Editing a minibinder against a YbjQ family protein

The target was a YbjQ family protein from Desulfovibrionaceae.

Target sequence: MFFLLGGNSEKKARKAEKKQRRKSGELTERAREIFMAGRFPVVTTHEVEGRRIAKVLGLVCCRGFDSEETFFGMACRAMNKGAQAIVGYNENVAFHPDGSKYFSCYGTAVMFEYDPNERDALPLMLQHRFRSMQDDGQGDEDVF

Starting minibinder sequence: DENDKVIVEFKKGGKGEPVEMPYKELEEKLREKLEEIKDKGIEEVIFDFILKDVDLQEQQKIANKVEDILKDYKNIKNVDISFYV

Predicted structure:
Amino acid sequence: MFFLLGGNSEKKARKAEKKQRRKSGELTERAREIFMAGRFPVVTTHEVEGRRIAKVLGLVCCRGFDSEETFFGMACRAMNKGAQAIVGYNENVAFHPDGSKYFSCYGTAVMFEYDPNERDALPLMLQHRFRSMQDDGQGDEDVF
Amino acid sequence: DENDKVIVEFKKGGKGEPVEMPYKELEEKLREKLEEIKDKGIEEVIFDFILKDVDLQEQQKIANKVEDILKDYKNIKNVDISFYV
């Protein structure tokens, strides 16, 4: 079996693009893992129960064609700013002039005051929603 | 504020270069740039707003305006907006 590697500057450019896309995907996947582990609360209210907000970093918004990619794109961007949570989370479905839809997610990126006794806060409703989206058609061992 | 600005990056394949726009001229310069690049396969646009004395309500109004402008450009699959205030 022969693998065609291509040659010249175009091959080098494709390799660099693939490496950049892989790095971007790894960062978003890390954000998803952190969120699903309960280490990054995303709540619709203005506070995370049991935590005091020390600093508001600002609004973060993400628009995308896929709801999961849009949500974790927003979360990843907030984490890259140093946020520990998103409060005031909201989402919207909107339409381009031709009728095709897109998703918009937004919220306020915040940092908490240090608390050495802090325990994870898990926004179960949102995590359950994304768990179900990942499990549709596949199921885990318990669903089948 | 006269020093308010936005850094806008137009990306294809994860690569792009930031373009600085004065905030006061954002809509005109943004629309001009979007028309310039509309057939070039740009997939993602990232906005970093650097604004002074802009509260969250104003940040949301700005984000809504940007989304409204971008509504006409469905080829752009992803739009990210962040505020540094």

All structures and binding outcomes here were computed predictions, with no experiment behind them.

The first design, G14T+N78E+V79W, was predicted to associate with the target far less readily than the starting baseline. On the binder's fourth strand, V79 had paired backbone to backbone with target R63 and rested against it, while N78 had hydrogen bonded to the R63 backbone. Binder loop residue G14 had only grazed target Q20. The variant could not be placed reliably on the target. A tryptophan may have crowded the paired strands, but no single edit could be blamed.

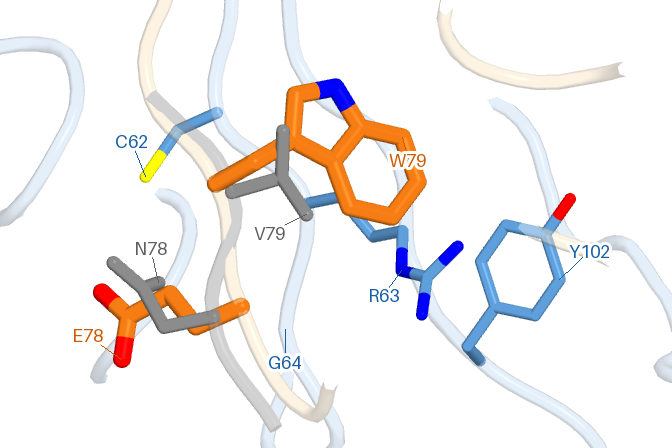
V79W and N78E laid onto the baseline pose near target C62, R63, G64 and Y102, with old side chains gray, new ones orange and target residues blue. In every panel, a dashed line is a polar contact in that particular model; the description keeps to bonds found in a majority of the models.

As a variant of the baseline, E67V was a weaker predicted binder. From the binder's second helix, E67 had lain against target R63 and hydrogen bonded to target S104, whereas valine only brushed target C61. The pose shifted: binder Q59 lost its contacts with target L59, and target R77 exchanged its salt bridge to binder D48 for bridges to E44 and D80. Valine was probably too short to fill this site, and E67 stayed.

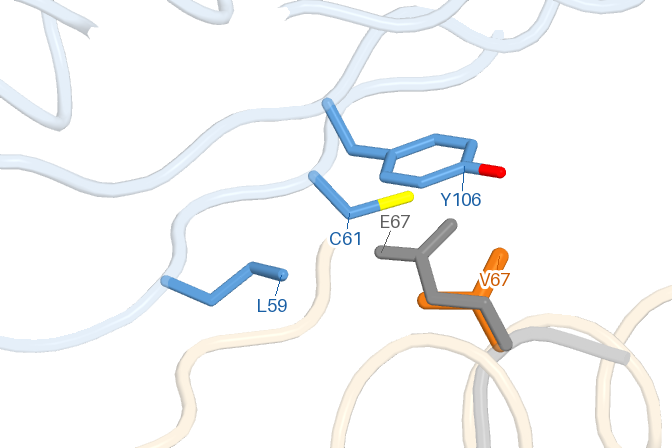
E67V near target L59, C61 and Y106, with the old binder laid onto the new pose.

As for D80G, the binder ended up with better predicted binding. The aspartate, on the fourth strand, had pressed against target R77 without forming a salt bridge. Glycine made only faint contact with target C61, C62 and R77. Although glycine is usually a poor strand former, removing the side chain may have relieved crowding beside the paired backbones. D80G became the baseline.

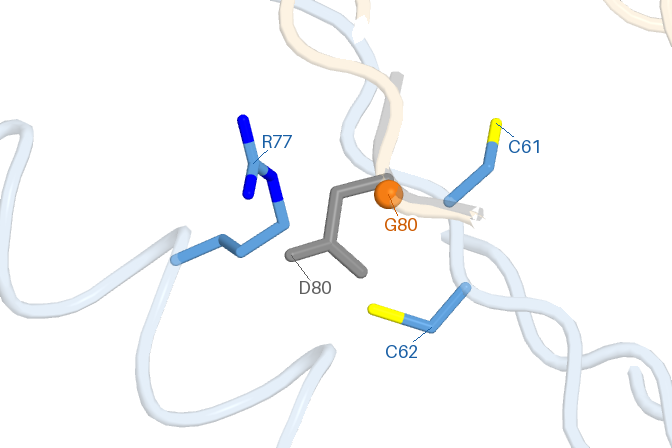
D80G beside target C61, C62 and R77.

With G13A present, the binder's modelled hold on the target stayed about the same. This loop glycine had skimmed target R21, and the alanine settled against target E17 instead. A methyl group outside the main interface apparently added little, and the edit was not kept.

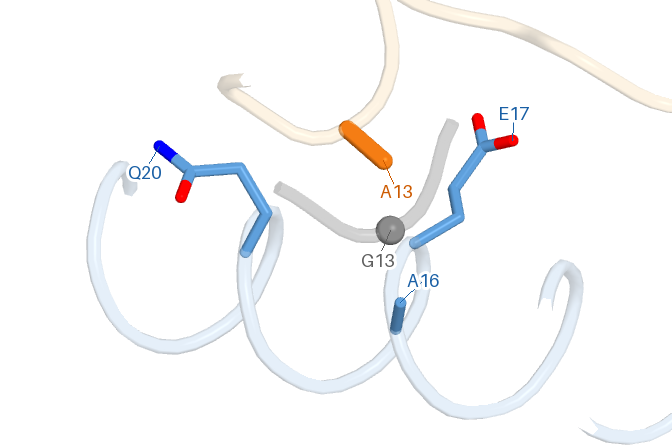
G13A near target A16, E17 and Q20, with the old binder superimposed on the new pose.

N78K, compared with the baseline, was predicted to reduce affinity sharply. Binder N78 had only light contact with target R63, G64 and E69 in this baseline, yet lysine left no dependable pose. Those contacts did not explain so large a loss. A long, positive side chain may have been unwelcome beside target R63, despite the acidic E69 nearby.

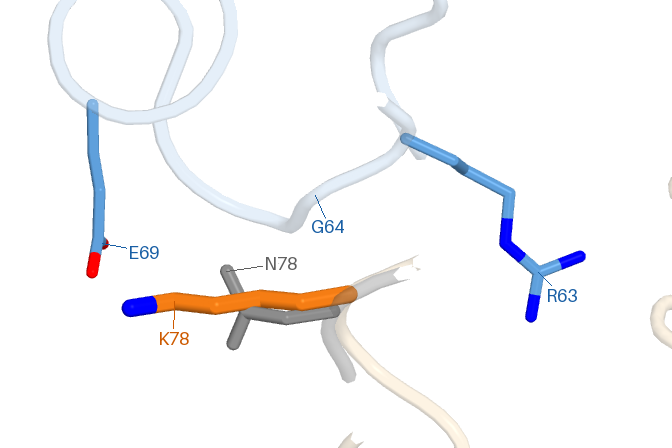
N78K overlaid on the baseline pose beside target R63, G64 and E69.

Predicted binding by the L70Y+I76E+G80W variant trailed far behind that of the baseline. Binder L70, in the second helix, and I76, in the following loop, had both hydrogen bonded to target R63 through their backbones. No convincing complex emerged. Replacing these hydrophobic residues could have disturbed the fold that positioned those backbones, while tryptophan put great bulk where glycine had been favored. The effects could not be separated.

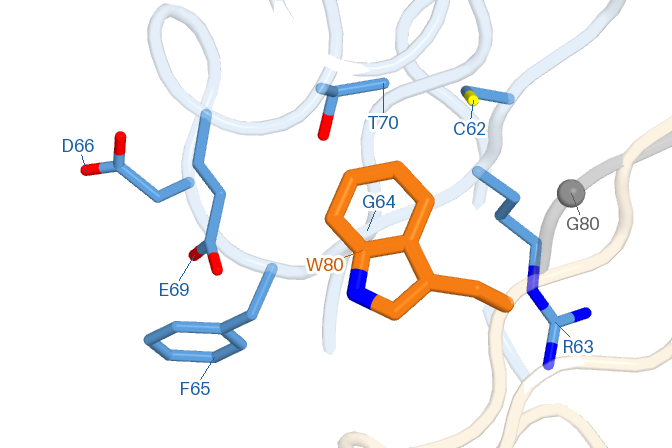
G80W on the baseline pose, with target C62 through D66, E69 and T70.

The D53N+L56I+G80Y variant was predicted to associate much less readily than the baseline. Binder loop residue D53 had made no persistent contact, but L56, in the second helix, had nestled against target V56, G58 and T108. The variant's placement was uncertain. Tyrosine may have overfilled position 80, and isoleucine, which branches closer to the backbone than leucine, may have suited the helix less well.

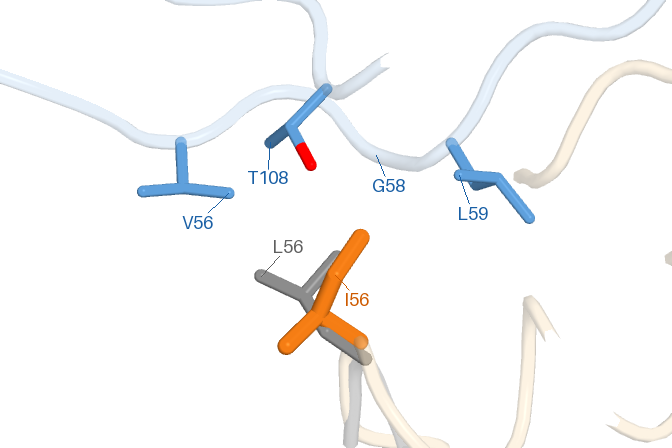
L56I laid onto the baseline pose near target V56, G58, L59 and T108.

As a variant of the baseline, G13L+E67D+S82V was a far weaker predicted binder. Binder L13 found no lasting partner, but D67 formed a salt bridge with target R63 and both touched and hydrogen bonded to target Y102. On the fourth strand, V82 leaned on target R77 and K81, giving up serine's hydrogen bond to R77. Binder E44 replaced D48 as the salt bridge partner of R77, and binder I76 lost its backbone bond to R63. The attractive new contacts apparently did not repay what was lost, so the baseline still carried only D80G.

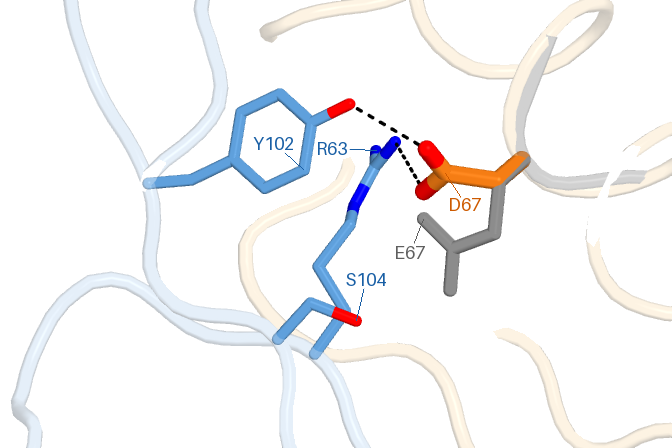
E67D with target R63, Y102 and S104.

As for L56Q+A63I+F83I, the binder ended up binding far worse in the prediction, with no trustworthy pose. Binder F83, on the fourth strand, had paired with the backbone of target L59, lain against that residue and made a backbone hydrogen bond to target K81. In the binder's helix, A63 had sat just within reach of target L59 and C61, and L56 had covered a neighboring patch. Losing a ring, enlarging an alanine and adding a polar amide could each have spoiled the fit around target L59.

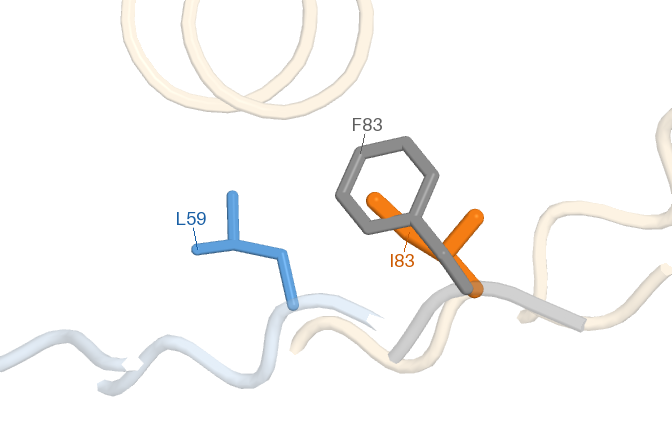
F83I overlaid on the baseline pose next to target L59.

With N64D+E67F+K77Q present, the binder's predicted hold on the target tightened. In the second helix, E67 had rested only on target R63 in this baseline, whereas F67 spread across target C61, R63, S104 and Y106. Binder N64 had lacked a steady partner, and D64 hydrogen bonded to target Y106. Binder loop residue Q77 grazed target R63, G64 and F65, much as the lysine had.

Elsewhere, the backbone of binder I81 gained a hydrogen bond to target R77, while binder L56, Q60 and K74 each gave up some packing. A flat ring plausibly suited this face of the target's sheet, and a carboxylate is a good partner for a tyrosine hydroxyl, but no edit was tested alone. All three joined D80G in the new baseline.

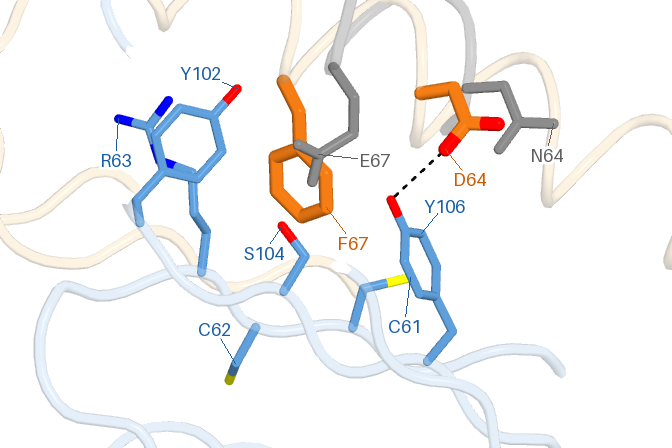
E67F and N64D with target C61, C62, R63, Y102, S104 and Y106.

L56E+Q59M+K74L, compared with this baseline, was predicted to reduce affinity greatly. Binder L56 had rested on target T108, and its helix neighbor Q59 had hydrogen bonded to the backbone of target L59. In the binder's loop, K74 had lain against target H96 and formed a salt bridge with D98. No reliable pose remained. Methionine lacks the amide and leucine the charge that those polar contacts used, while glutamate brought charge to a packing site, so any of the edits could have contributed.

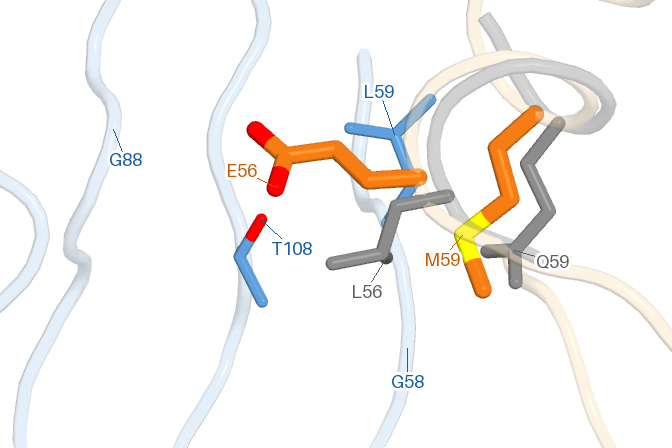
Q59M and L56E on the baseline pose near target G58, L59, G88 and T108.

Computed binding by the F67W+Y73E+S82D variant resembled that of the baseline. Of the phenylalanine's target partners, W67 kept only R63. Binder E73 brushed target H96 from a loop position that had made no steady contact. D82 turned serine's hydrogen bond with target R77 into a salt bridge, but binder D48 lost its own bridge there. Binder Q60 and D64 let go of target Y106, while some packing was gained elsewhere. Gains and losses seemed to cancel, and the baseline was kept.

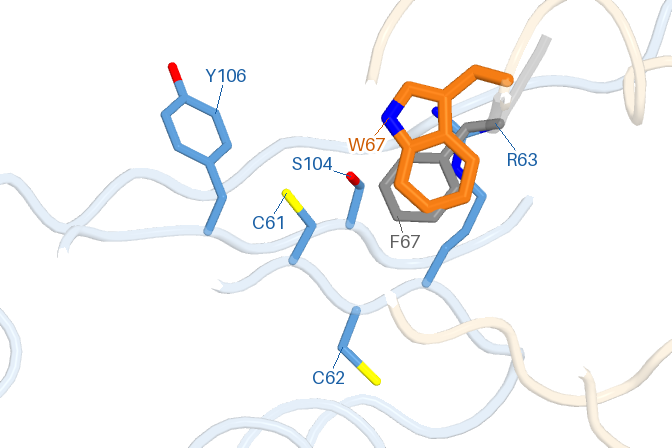
F67W among target C61, C62, R63, S104 and Y106.

The D48L variant was expected to associate far less readily than the baseline. D48, on the binder's third strand, had formed a salt bridge with target R77, and with leucine the binder found no credible placement. This single edit suggested that R77 needed an acidic partner. The preceding design had lost the same bridge without apparent cost, perhaps because D82 supplied another.

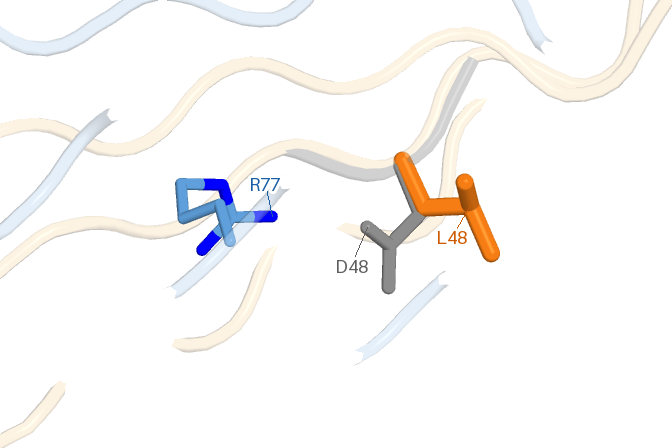
D48L laid onto the baseline pose beside target R77.

As a variant of the baseline, L56S was a much weaker predicted binder. The leucine had sat against target T108, and the serine variant could not be positioned with confidence. Small and polar, serine probably could not provide the same hydrophobic cover. Earlier edits at binder position 56 had come with others, but this one showed that the position mattered by itself.

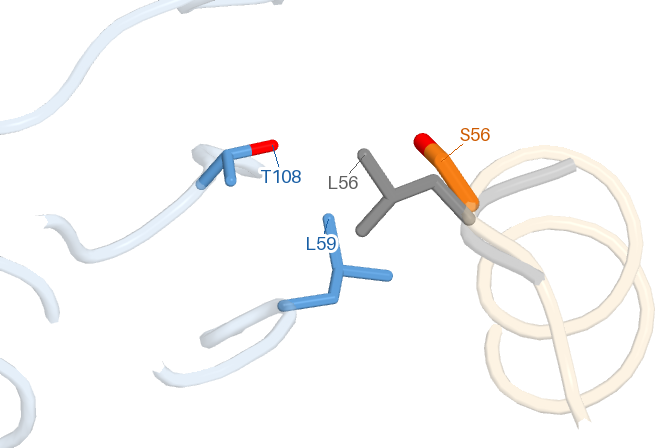
L56S overlaid on the baseline pose near target L59 and T108.

As for Q59V+N78L+Y84Q, the binder ended up with far worse modelled binding and no well-defined pose. Valine could not reproduce the hydrogen bond from binder Q59 to the backbone of target L59. On the fourth strand, Y84 had lain against target K81, and N78 had lightly touched target R63, G64 and E69. Losing the amides or the ring could have been responsible, and none of the edits was kept.

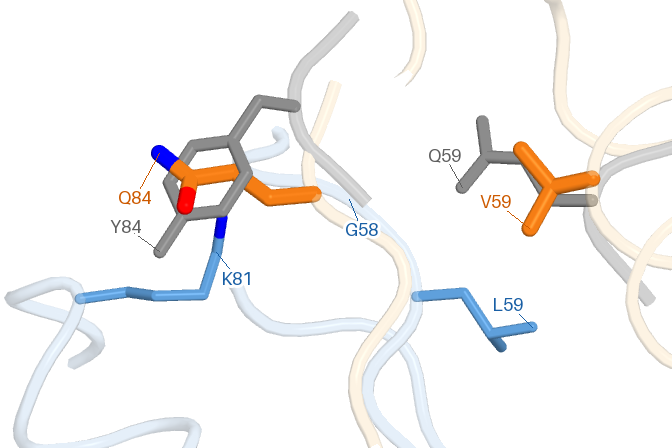
Q59V and Y84Q on the baseline pose with target G58, L59 and K81.

With G80D present, the binder's predicted hold loosened greatly. The restored aspartate pressed on target C62 and R77, and the backbone bond from binder I81 to R77 disappeared, although binder Q60 regained contact with target L59. This reversal supported the idea that room mattered more than complementary charge here, in keeping with the designs that carried tryptophan or tyrosine at this position. Glycine stayed.

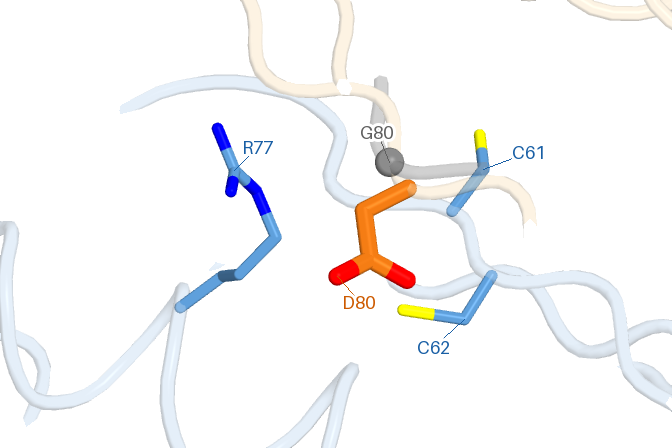
G80D beside target C61, C62 and R77.

Q59F+Q60V+Q77F, compared with the baseline, was predicted to reduce affinity steeply. In the binder's helix, Q59 had both touched and hydrogen bonded to target L59, and Q60 had rested on target Y106. Binder Q77 had only skimmed target R63, G64 and F65. Without a reliable pose the cause remained open, although this design again removed the amide at binder position 59.

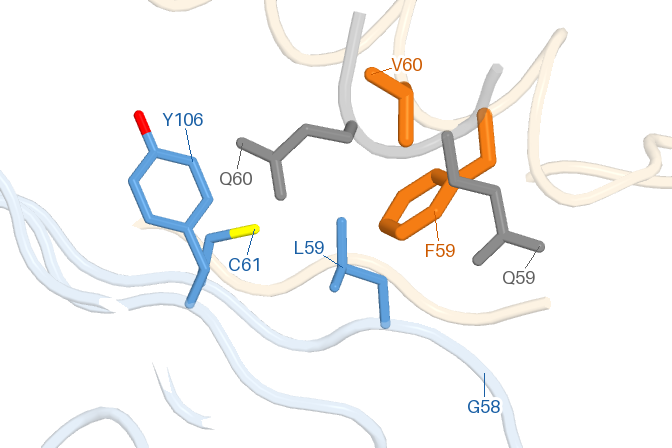
Q59F and Q60V laid onto the baseline pose near target G58, L59, C61 and Y106.

The best design overall carried N64D+E67F+K77Q+D80G. It was predicted to bind far better than the starting design, and its interface was modelled with confidence.

Final sequence: DENDKVIVEFKKGGKGEPVEMPYKELEEKLREKLEEIKDKGIEEVIFDFILKDVDLQEQQKIADKVFDILKDYKNIQNVGISFYV

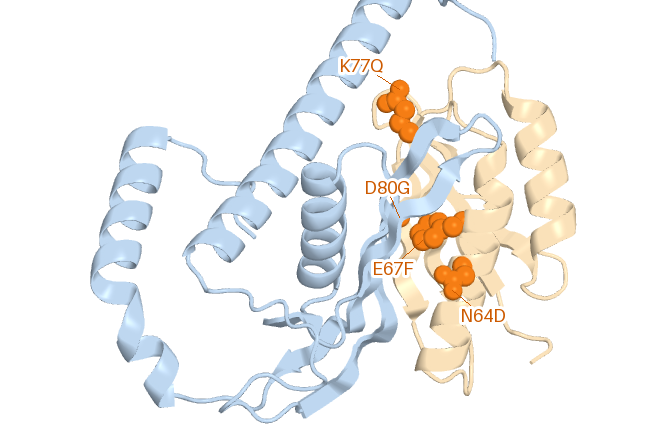
The whole final complex, with the target pale blue, the binder pale orange and the side chains that differ from the start as orange spheres.

Taken together, the predictions favored a binder that paired a strand with the edge of the target's sheet, joining the backbones of binder V79, I81 and F83 to target R63, C61 and L59, respectively. Within that strand they favored glycine at 80 and asparagine at 78. Target R77 seemed to want an acidic partner, supplied by binder D48 alongside a hydrogen bond from S82, while binder Y84 lay against target K81.

Along the binder's second helix, the favored design had leucine at 56 against target T108, glutamine at 59 bonding to the target backbone, Q60 and D64 meeting target Y106, and an aromatic ring at 67 over target R63. Beyond the helix, binder K74 paired with target D98. Among these, only the leucine was supported by an edit made alone, so the others were less certain.

The predictions argued against aspartate and probably bulky residues at binder position 80, lysine at 78, valine at 67, a small polar residue at 56, and removing the acid at 48. They gave no reward for a small added contact from loop position 13, and the designs that gained salt bridges while losing established contacts fared no better than their baselines.